# Mutations in a nanobody directed at sirohydrochlorin chelatase

The surface covered by this nanobody (VHH) combined helices, strands and adjoining loops of sirohydrochlorin chelatase from Sessilibacter corallicola. No experiment contributed to this account: all structures and binding effects were computational predictions.

Target sequence: MSNPIHENAKCLLIMAHGSRAQQANDEFAAIVEKMKPLLASYQHVEAIFLELCEPSMKRAVEKNYQLGFRKFDIYPMFFNKGKHVGVDIPNQIDACLAEFKNTDIKQLDYFGSFDSFADSMVKHIEQQ

Starting binder sequence: EVQLVESGGGLVQPGGSLRLSCAASGRTSNTYGMGWYRQAPGKGRELVAGIVVRSGGTGYADSVKGRFTISRDNAKNTLYLQMNSLRPEDTAVYYCAFIILLNPRYSGDYTIYWGQGTLVTVSS

Modelled complex:
């Protein structure tokens, strides 16, 4: 009797900038927790921060690498492309690829590039 | 503090099966994940399989995919490794590990606790 579905976990790391105001970091983490049960394509989902709060991308990748995770998607929760989306995040990905062998780390399109973003904001504003 | 006790190792012929258990006691409420590692003579310790507690996501070393299955019993705080189609190269001391978060709100700080190991020998 065997039911060996041996999935290699694909991990989604949802990145915020990070804030010295810990309440802001807590709020972001809570949003990610609400997203987890809705993200069927991923075996693990985790909030990470570019700076000012843990975990960083490196710490999150390291921790999950120790549990056998080798595939990571990075979702930047940023309104604009800017230096962070265009330079800083790719540099962190490159550093992780160099340190954690046999990993596949992909940067997804950032939040602000979402086509329906303006429509969603109009709905939210007009419901208040 | 966390204490880990492995069991289920032994001598088995190639093609056989074994089931390892790891019982955890102590402060385990902040467990992020658990894993099995192994160390063969003259080699470094290597990952075999891991599982994340909250998501249930699992990872396996390429050398054991399709043959080994990691699982847990949350109620008993016990980690298992089902090892099928065993090969002589699977011979090693097997260690369980628990990754415990120092701060349950933020997962950047953690400690890894190790068991003392259980020997698995695959030989005809």
């Amino acid at each position: 009797m065997s039911n060996p579905i041996h999935e290699n976990a694909k991990c989604l790391l949802i990145m915020a900038h990070g804030s010295r105001a810990q309440q802001a970091n807590d709020e972001f983490a809570a949003i990610v927790e609400k997203m987890k049960p809705l993200l069927a394509s991923y075996q693990h989902v985790e909030a990470i921060f570019l700076e000012l709060c843990e975990p960083s991308m490196k710490r999150a990748v390291e921790k999950n690498y120790q549990l056998g995770f080798r595939k990571f998607d990075i979702y930047p929760m940023f309104f604009n492309k800017g230096k962070h989306v265009g330079v800083d995040i790719p540099n962190q990905i490159d550093a992780c690829l160099a340190e954690f062998k046999n990993t596949d780390i992909k940067q997804l399109d950032y939040f602000g590039s979402f086509d329906s973003f303006a429509d969603s904001m109009v709905k939210h504003i007009e419901q208040q | 503090e966390v204490q880990l006790v492995e069991s289920g190792g032994g001598l088995v012929q190639p093609g056989g099966s074994l089931r390892l258990s790891c019982a955890a006691s102590g402060r385990t409420s902040n467990t992020y994940g658990m894993g099995w590692y192994r160390q063969a003579p003259g080699k470094g310790r290597e990952l075999v399989a891991g599982i994340v507690v909250r998501s249930g996501g699992t990872g396996y070393a390429d050398s054991v995919k399709g043959r080994f299955t990691i699982s847990r019993d949350n109620a008993k705080n016990t980690l298992y490794l089902q090892m099928n189609s065993l090969r002589p190269e699977d011979t090693a001391v097997y260690y369980c590990a628990f990754i415990i978060l120092l701060n349950p709100r933020y997962s950047g700080d953690y400690t890894i606790y190790w068991g003392q190991g259980t020997l698995v020998t695959v030989s005809s």

Residues were numbered sequentially along each chain, without an antibody numbering scheme. In the starting model, the binder's CDR1 lay between target H44 on a strand and target L67 on a helix. CDR2 lay beside target Q43, H44 and F69, while CDR3 reached across a charged region that included target D26, R59, E62 and K63. Each round mutated the working design, meaning the best binder found up to that point.

## The CDR2 and CDR3 flanks

Round 1 combined G59->D and Y110->S. Binder G59 had only grazed target L67 and G68, whereas Y110 had hydrogen-bonded to target E62 and packed against K63. The short version for this pair was a prediction of worse binding, and it was set aside. No reliable pose emerged. Serine may have been too small to replace the ring, or aspartate unsuited to a largely nonpolar neighborhood.

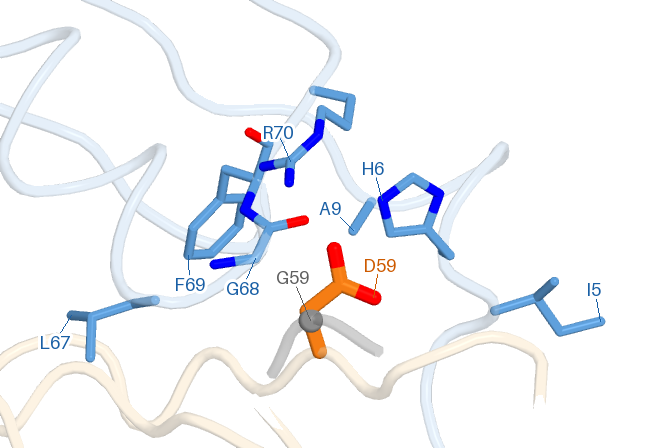
Binder G59->D near target L67, G68 and F69, with the old side chain gray, the new one orange and target residues blue. These views use one predicted model apiece and draw its polar contacts as dashes; the description keeps to bonds found in a majority of the models.

Round 2 paired G59->L, at the same lightly touching position, with Y106->N. Binder Y106 had hydrogen-bonded to target D26 and rested on C53. The variant was predicted to engage the target about as strongly as the working design, which stayed in place. L59 packed against target I5, G68 and F69, and N106 against target E54. Added nonpolar contact may have offset the loss of the tyrosine, or both changes may have mattered little.

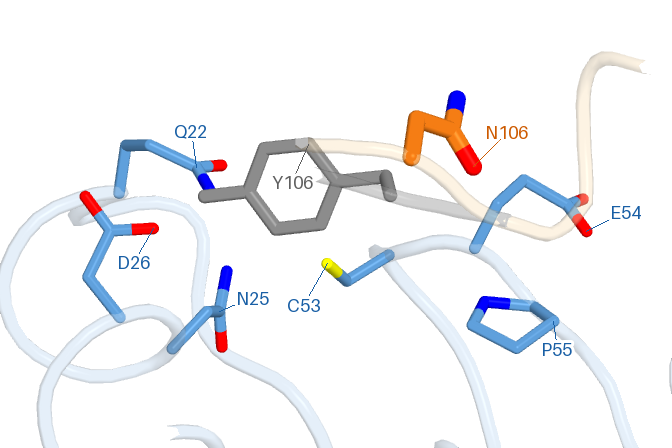
Binder Y106->N near target D26, C53 and E54.

Round 3 introduced I51->W, S55->L, T58->Y and Y110->R. Binder I51 had brushed target L67, and T58 had brushed target A9 and F69. S55 had hydrogen-bonded to the backbone of target Q43 and packed on H44, while Y110 had contacted target E62 and K63. The prediction classed the mutant as strongly affinity-reducing, and it was dropped. No dependable complex was modelled. Crowding in CDR2, or an arginine close to target R59 and K63, could have been responsible.

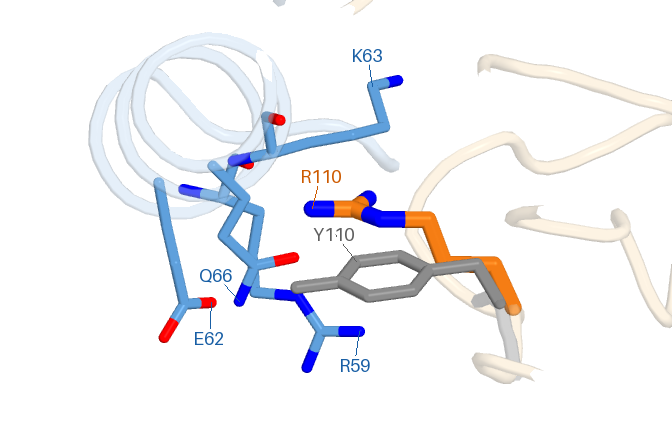
Binder Y110->R, laid onto the earlier design's pose, near target R59, E62, K63 and Q66.

## CDR1 and the CDR3 loop

Round 4 tested Y32->K alone. Binder Y32 had hydrogen-bonded to target H44, E46 and N64 and packed against H44, K63, N64 and L67. In brief, much worse binding was predicted, so tyrosine stayed. The variant had no convincing pose. Lysine could in principle pair with target E46, but its flexible chain probably could not replace a flat ring with a hydroxyl at its tip.

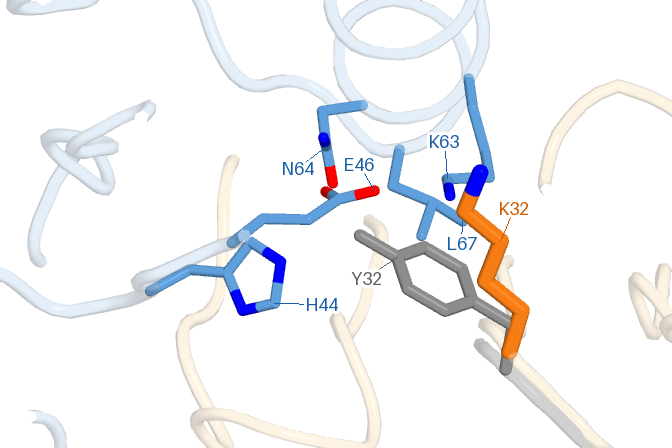
Binder Y32->K, laid onto the earlier design's pose, among target H44, E46, K63, N64 and L67.

Round 5 made the single mutation N103->D, at a CDR3 position with no persistent target contact. This variant was predicted to engage the target more strongly and became the working design. D103 also made no lasting contact, so the contacts did not explain the gain. An effect on loop shape or overall charge was possible.

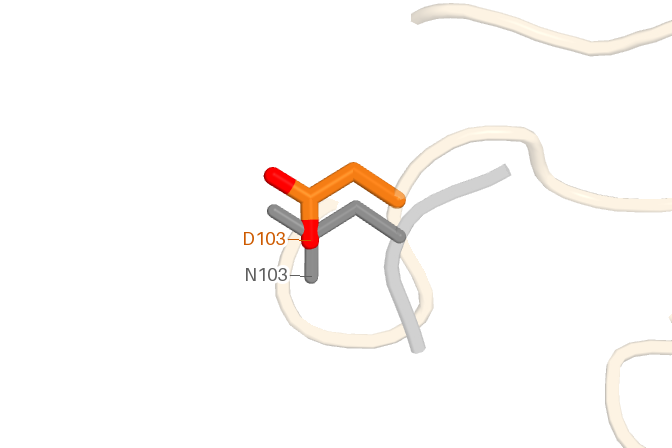
Binder N103->D, with no target residue close enough to be drawn.

## CDR2 beside the target's strand and loops

Round 6 combined R54->S and G57->Y. Binder R54 had formed a salt bridge with target E33 but also sat near the like charge of target K36. G57 had made only glancing contact with target Q43 and F69. The mutant was classed as affinity-enhancing in the prediction, and both mutations were carried forward.

Y57 packed against target A9, Q43 and F69, while S54 just touched target H44. The pose shifted: binder L47 gained contact with target I5, binder D109 approached the like charge of target E54, and binder G50 lost a backbone hydrogen bond to target L67. Binder V52 and S55 also gave up contacts. The added aromatic surface and the relief of repulsion near target K36 were both plausible contributors.

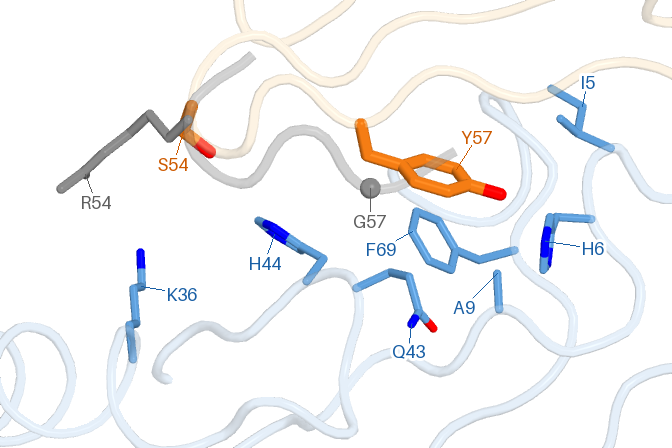
Binder G57->Y and R54->S near target A9, K36, Q43, H44 and F69.

## CDR1 and CDR3 along the target's helix

Round 7 introduced Y32->T, S54->R, Y110->D and I112->P. Binder Y32 had linked target H44 and E46 to the helix bearing L67, and S54 had grazed target H44. Y110 had packed on target R59, E62 and K63 with a hydrogen bond to E62, and I112 had packed on target Q66. In short, far weaker binding was predicted, and the set was rejected. No trustworthy pose was found. Two aromatic rings had been removed and a proline introduced, so several causes were possible.

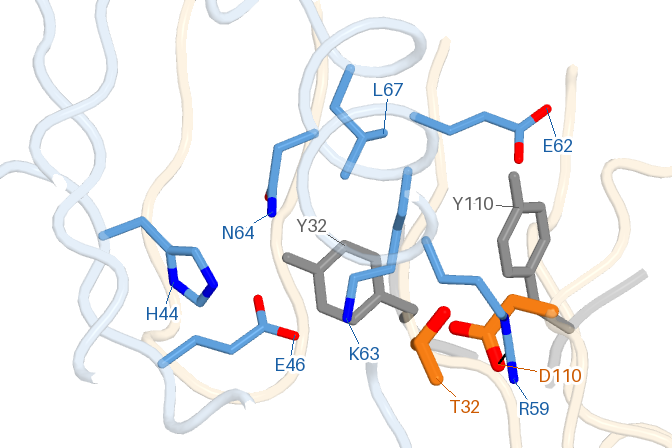
Binder Y32->T and Y110->D near target H44, E46, R59, E62, K63, N64 and L67.

Round 8 combined Y32->G, G59->W, Y106->H and Y110->K. Binder Y32 and Y110 had held the contacts just described, G59 had skimmed target I5, and Y106 had contacted target Q22, D26 and C53, hydrogen-bonding to the first two. The variant was expected to engage the target less strongly than the working design and was not kept. It adopted a different pose, with K110 hydrogen-bonded to the backbone of target K36, L39 and Y42. The other new residues made only marginal contact. The move suggested that the original site was no longer well matched.

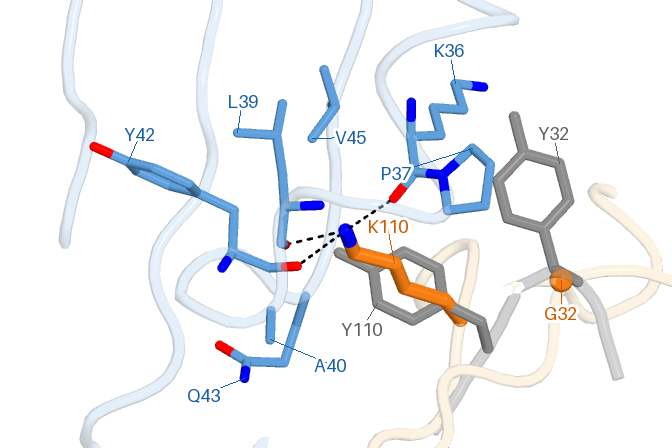
Binder Y110->K and Y32->G, with the old binder laid onto the new pose, near target K36, P37, L39 and Y42.

Round 9 introduced G33->W, Y57->N, L101->D and G108->I. Binder Y57 had packed against target A9, Q43 and F69. The others had made light contacts: G33 with target L67, L101 with target K63, and G108 with target E54, P55 and R59. The computed classification was strongly affinity-reducing, and the working design stood. No pose could be assigned with confidence. Bulky replacements for two glycines may have clashed or distorted the loops, although the loss of the Y57 ring could also have accounted for the result.

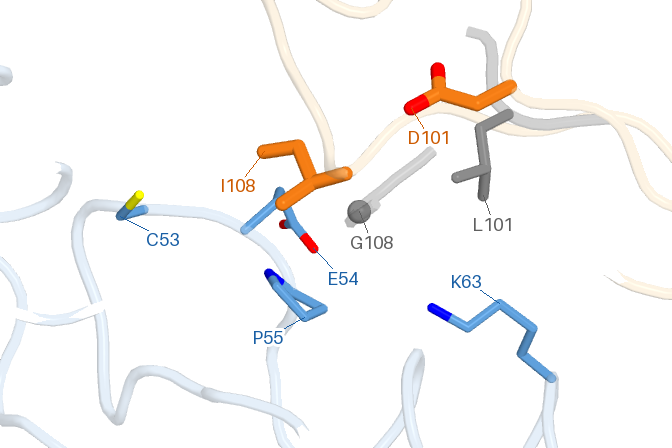
Binder G108->I and L101->D, laid onto the earlier design's pose, near target C53, E54, P55 and K63.

Round 10 paired G33->T with Y110->F. Binder G33 had lain just within reach of target L67, and Y110 had packed along target R59, E62 and K63, hydrogen-bonding to E62. Put briefly, binding was expected to be much worse, and the pair was discarded. The model gave no reliable placement. Either a branched side chain next to binder Y32 or the missing hydroxyl at position 110 might have been the cause.

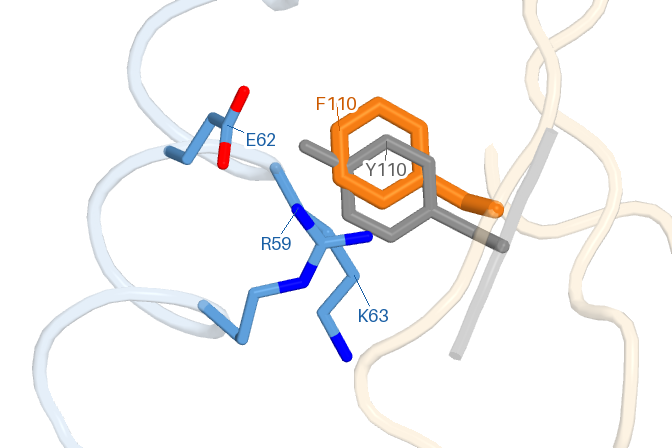
Binder Y110->F near target R59, E62 and K63.

Round 11 combined I99->G and G108->A. Binder I99 had packed against target K63 and L67, and G108 had brushed target E54, P55 and R59. The variant was predicted to engage the target far less strongly and was abandoned. It yielded no credible pose. Removing the isoleucine probably left a gap against the helix, and even a methyl group at position 108 may have restricted the loop.

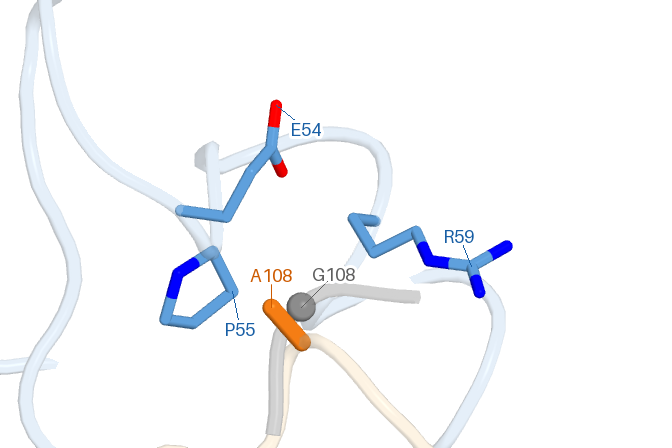
Binder G108->A near target E54, P55 and R59.

Round 12 paired P104->R with Y110->F. Binder P104 had made no sustained target contact, while Y110 still held its packing and its hydrogen bond to target E62. The mutant was predicted to be affinity-enhancing, and it became the working design. F110 kept the packing on target R59, E62 and K63 and hydrogen-bonded to R59 through its backbone. R104 made no stable contact. Elsewhere, binder Y57 gained a hydrogen bond to target H6, and binder I99 reached target Q66. Neither mutation could be credited alone, but the hydroxyl appeared dispensable here, making G33->T the likelier problem in round 10.

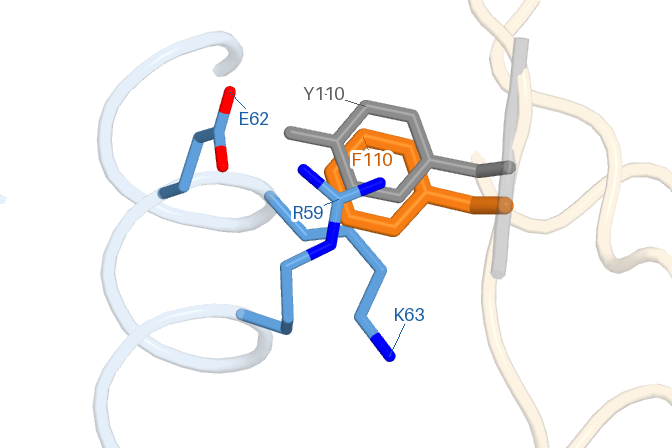
Binder Y110->F beside target R59, E62 and K63.

## The rim of the interface

Round 13 introduced T31->I, G56->N, T58->R and S107->T. Binder T31 and G56 had made no regular contact, T58 had grazed target H6, and S107 had grazed target P55. The short version was that better binding was predicted, and all four were retained.

T107 packed against target F49 and C53, R58 lightly touched target P4 and H6, and I31 and N56 remained without steady partners. Binder G108 gained a backbone-to-backbone hydrogen bond with target E54, and binder V52 and S55 packed on target L67 and H44, respectively. The contact of binder L47 with target I5 and the hydrogen bond of binder Y57 to target H6 were lost. Threonine's extra methyl may have helped seat CDR3, though its effect was not isolated.

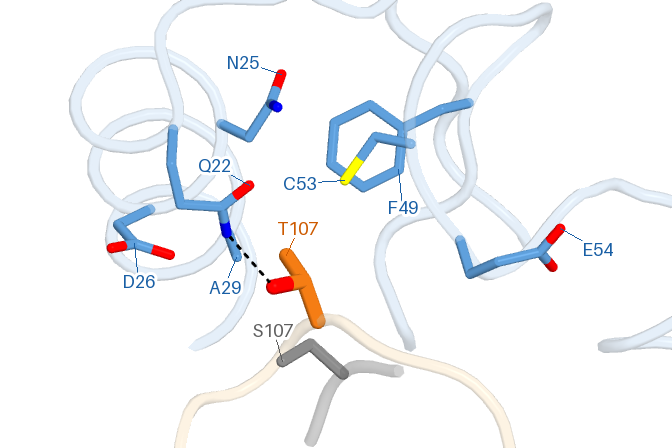
Binder S107->T near target F49, C53 and E54.

## CDR1 and CDR2 around target H44

Round 14 tested Y32->L alone. Binder Y32 had kept its hydrogen bonds to target H44, E46 and N64 and its packing against H44, K63, N64 and L67. The variant was predicted to engage the target much less strongly than the working design and was rejected. No well-defined pose was obtained. Together with round 4, this suggested that neither positive charge nor aliphatic bulk could substitute for tyrosine's shape and hydrogen bonding.

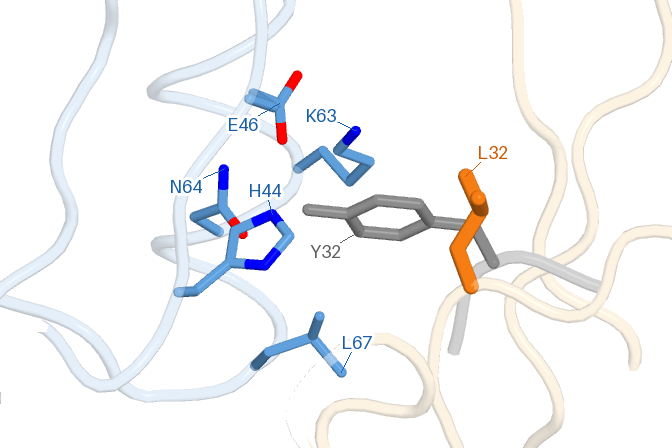
Binder Y32->L among target H44, E46, K63, N64 and L67.

Round 15 combined Y32->R and Y57->H. Binder Y32 had held the same network, and Y57 had packed against target H6, A9, Q43 and F69. The modelled effect was strongly affinity-reducing, and both tyrosines stayed. The complex could not be placed reliably. Losing Y32 was probably sufficient, given the single mutants, so little could be concluded about histidine at position 57.

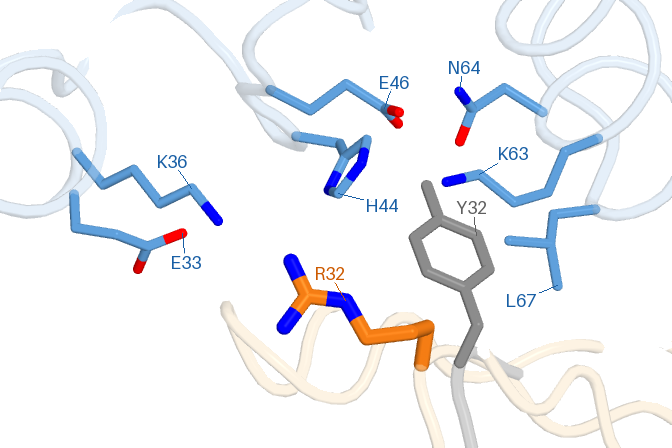
Binder Y32->R near target H44, E46, K63, N64 and L67.

Round 16 made the single mutation S55->Q. Binder S55 had hydrogen-bonded to the backbone of target Q43 and packed on H44. In brief, binding was predicted to be worse, and serine was kept. Q55 preserved the packing but not the hydrogen bond. Binder Y37 and Y106 gained hydrogen bonds to target Q66 and Q22, respectively, but Y106 left target E33, T107 left target F49, and G108 lost its bond to target E54. The longer side chain apparently fitted less well against the target backbone, with consequences reaching CDR3.

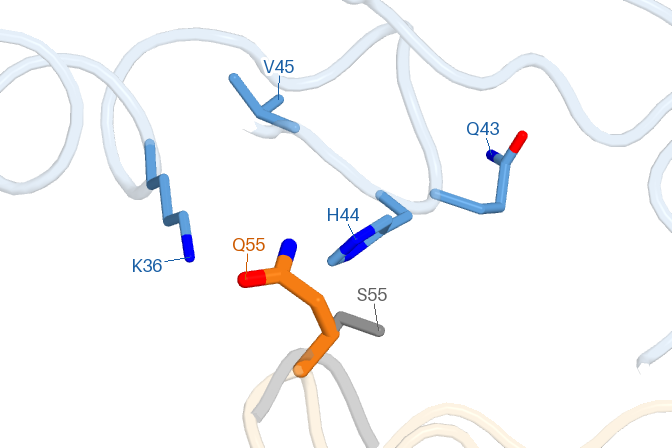
Binder S55->Q near target K36, Q43, H44 and V45.

Round 17 introduced S55->K, Y57->K, R105->Y and D109->N. Binder S55 and Y57 had held their contacts around target Q43. R105 had formed a salt bridge with target D26, and D109 one with target R59, despite lying near target E54. The variant was predicted to engage the target far more weakly and was not adopted. No secure pose resulted. Removing both salt bridges while placing lysines in the neighborhood of target K36 offered several inseparable explanations.

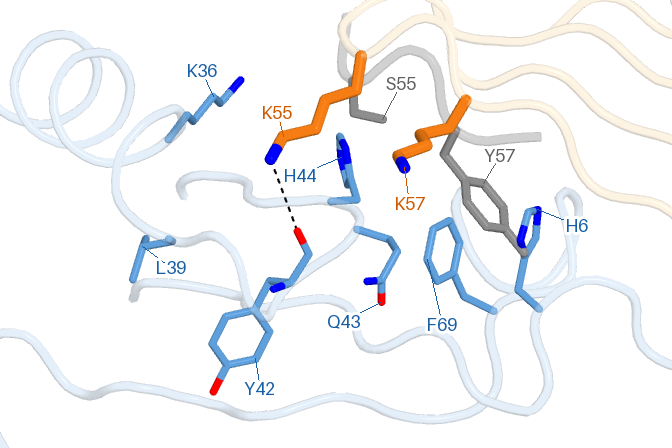
Binder Y57->K and S55->K near target H6, K36, Q43, H44 and F69.

## The interface as a whole

The best design overall came from round 13. It carried T31->I, R54->S, G56->N, G57->Y, T58->R, N103->D, P104->R, S107->T and Y110->F. It was predicted to bind far better than the starting binder, with moderate confidence in the modelled interface.

Final binder sequence: EVQLVESGGGLVQPGGSLRLSCAASGRTSNIYGMGWYRQAPGKGRELVAGIVVSSNYRGYADSVKGRFTISRDNAKNTLYLQMNSLRPEDTAVYYCAFIILLDRRYTGDFTIYWGQGTLVTVSS

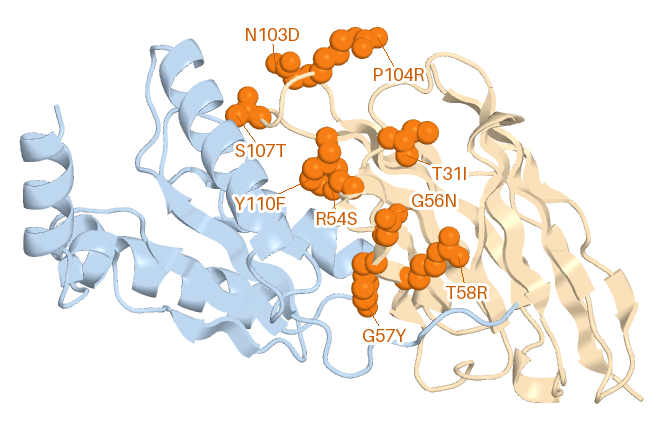
The final complex, with the target pale blue, the binder pale orange and side chains that differ from the start shown as orange spheres.

The predictions most clearly favored tyrosine at binder position 32, where it packed between strand and helix and hydrogen-bonded to target H44, E46 and N64. Every variant that replaced it fared worse. They also favored a small polar serine at binder position 55, against the backbone of target Q43.

Support for the other positions came from combined mutations and modelled contacts. The favored binder had aromatic rings at position 57, against target H6, A9, Q43 and F69, and at position 110, along target R59, E62 and K63. Nonpolar I99 covered target L67, T107 met target F49 and C53, and small S54 hydrogen-bonded to target K36. Binder R105 and D109 supplied opposite charges to target D26 and R59.

On the same evidence, the changes to avoid were replacing Y32, lengthening S55 and, less certainly, adding side chains at G33 or G108 or exchanging the rings at positions 57 and 110 for small or charged residues.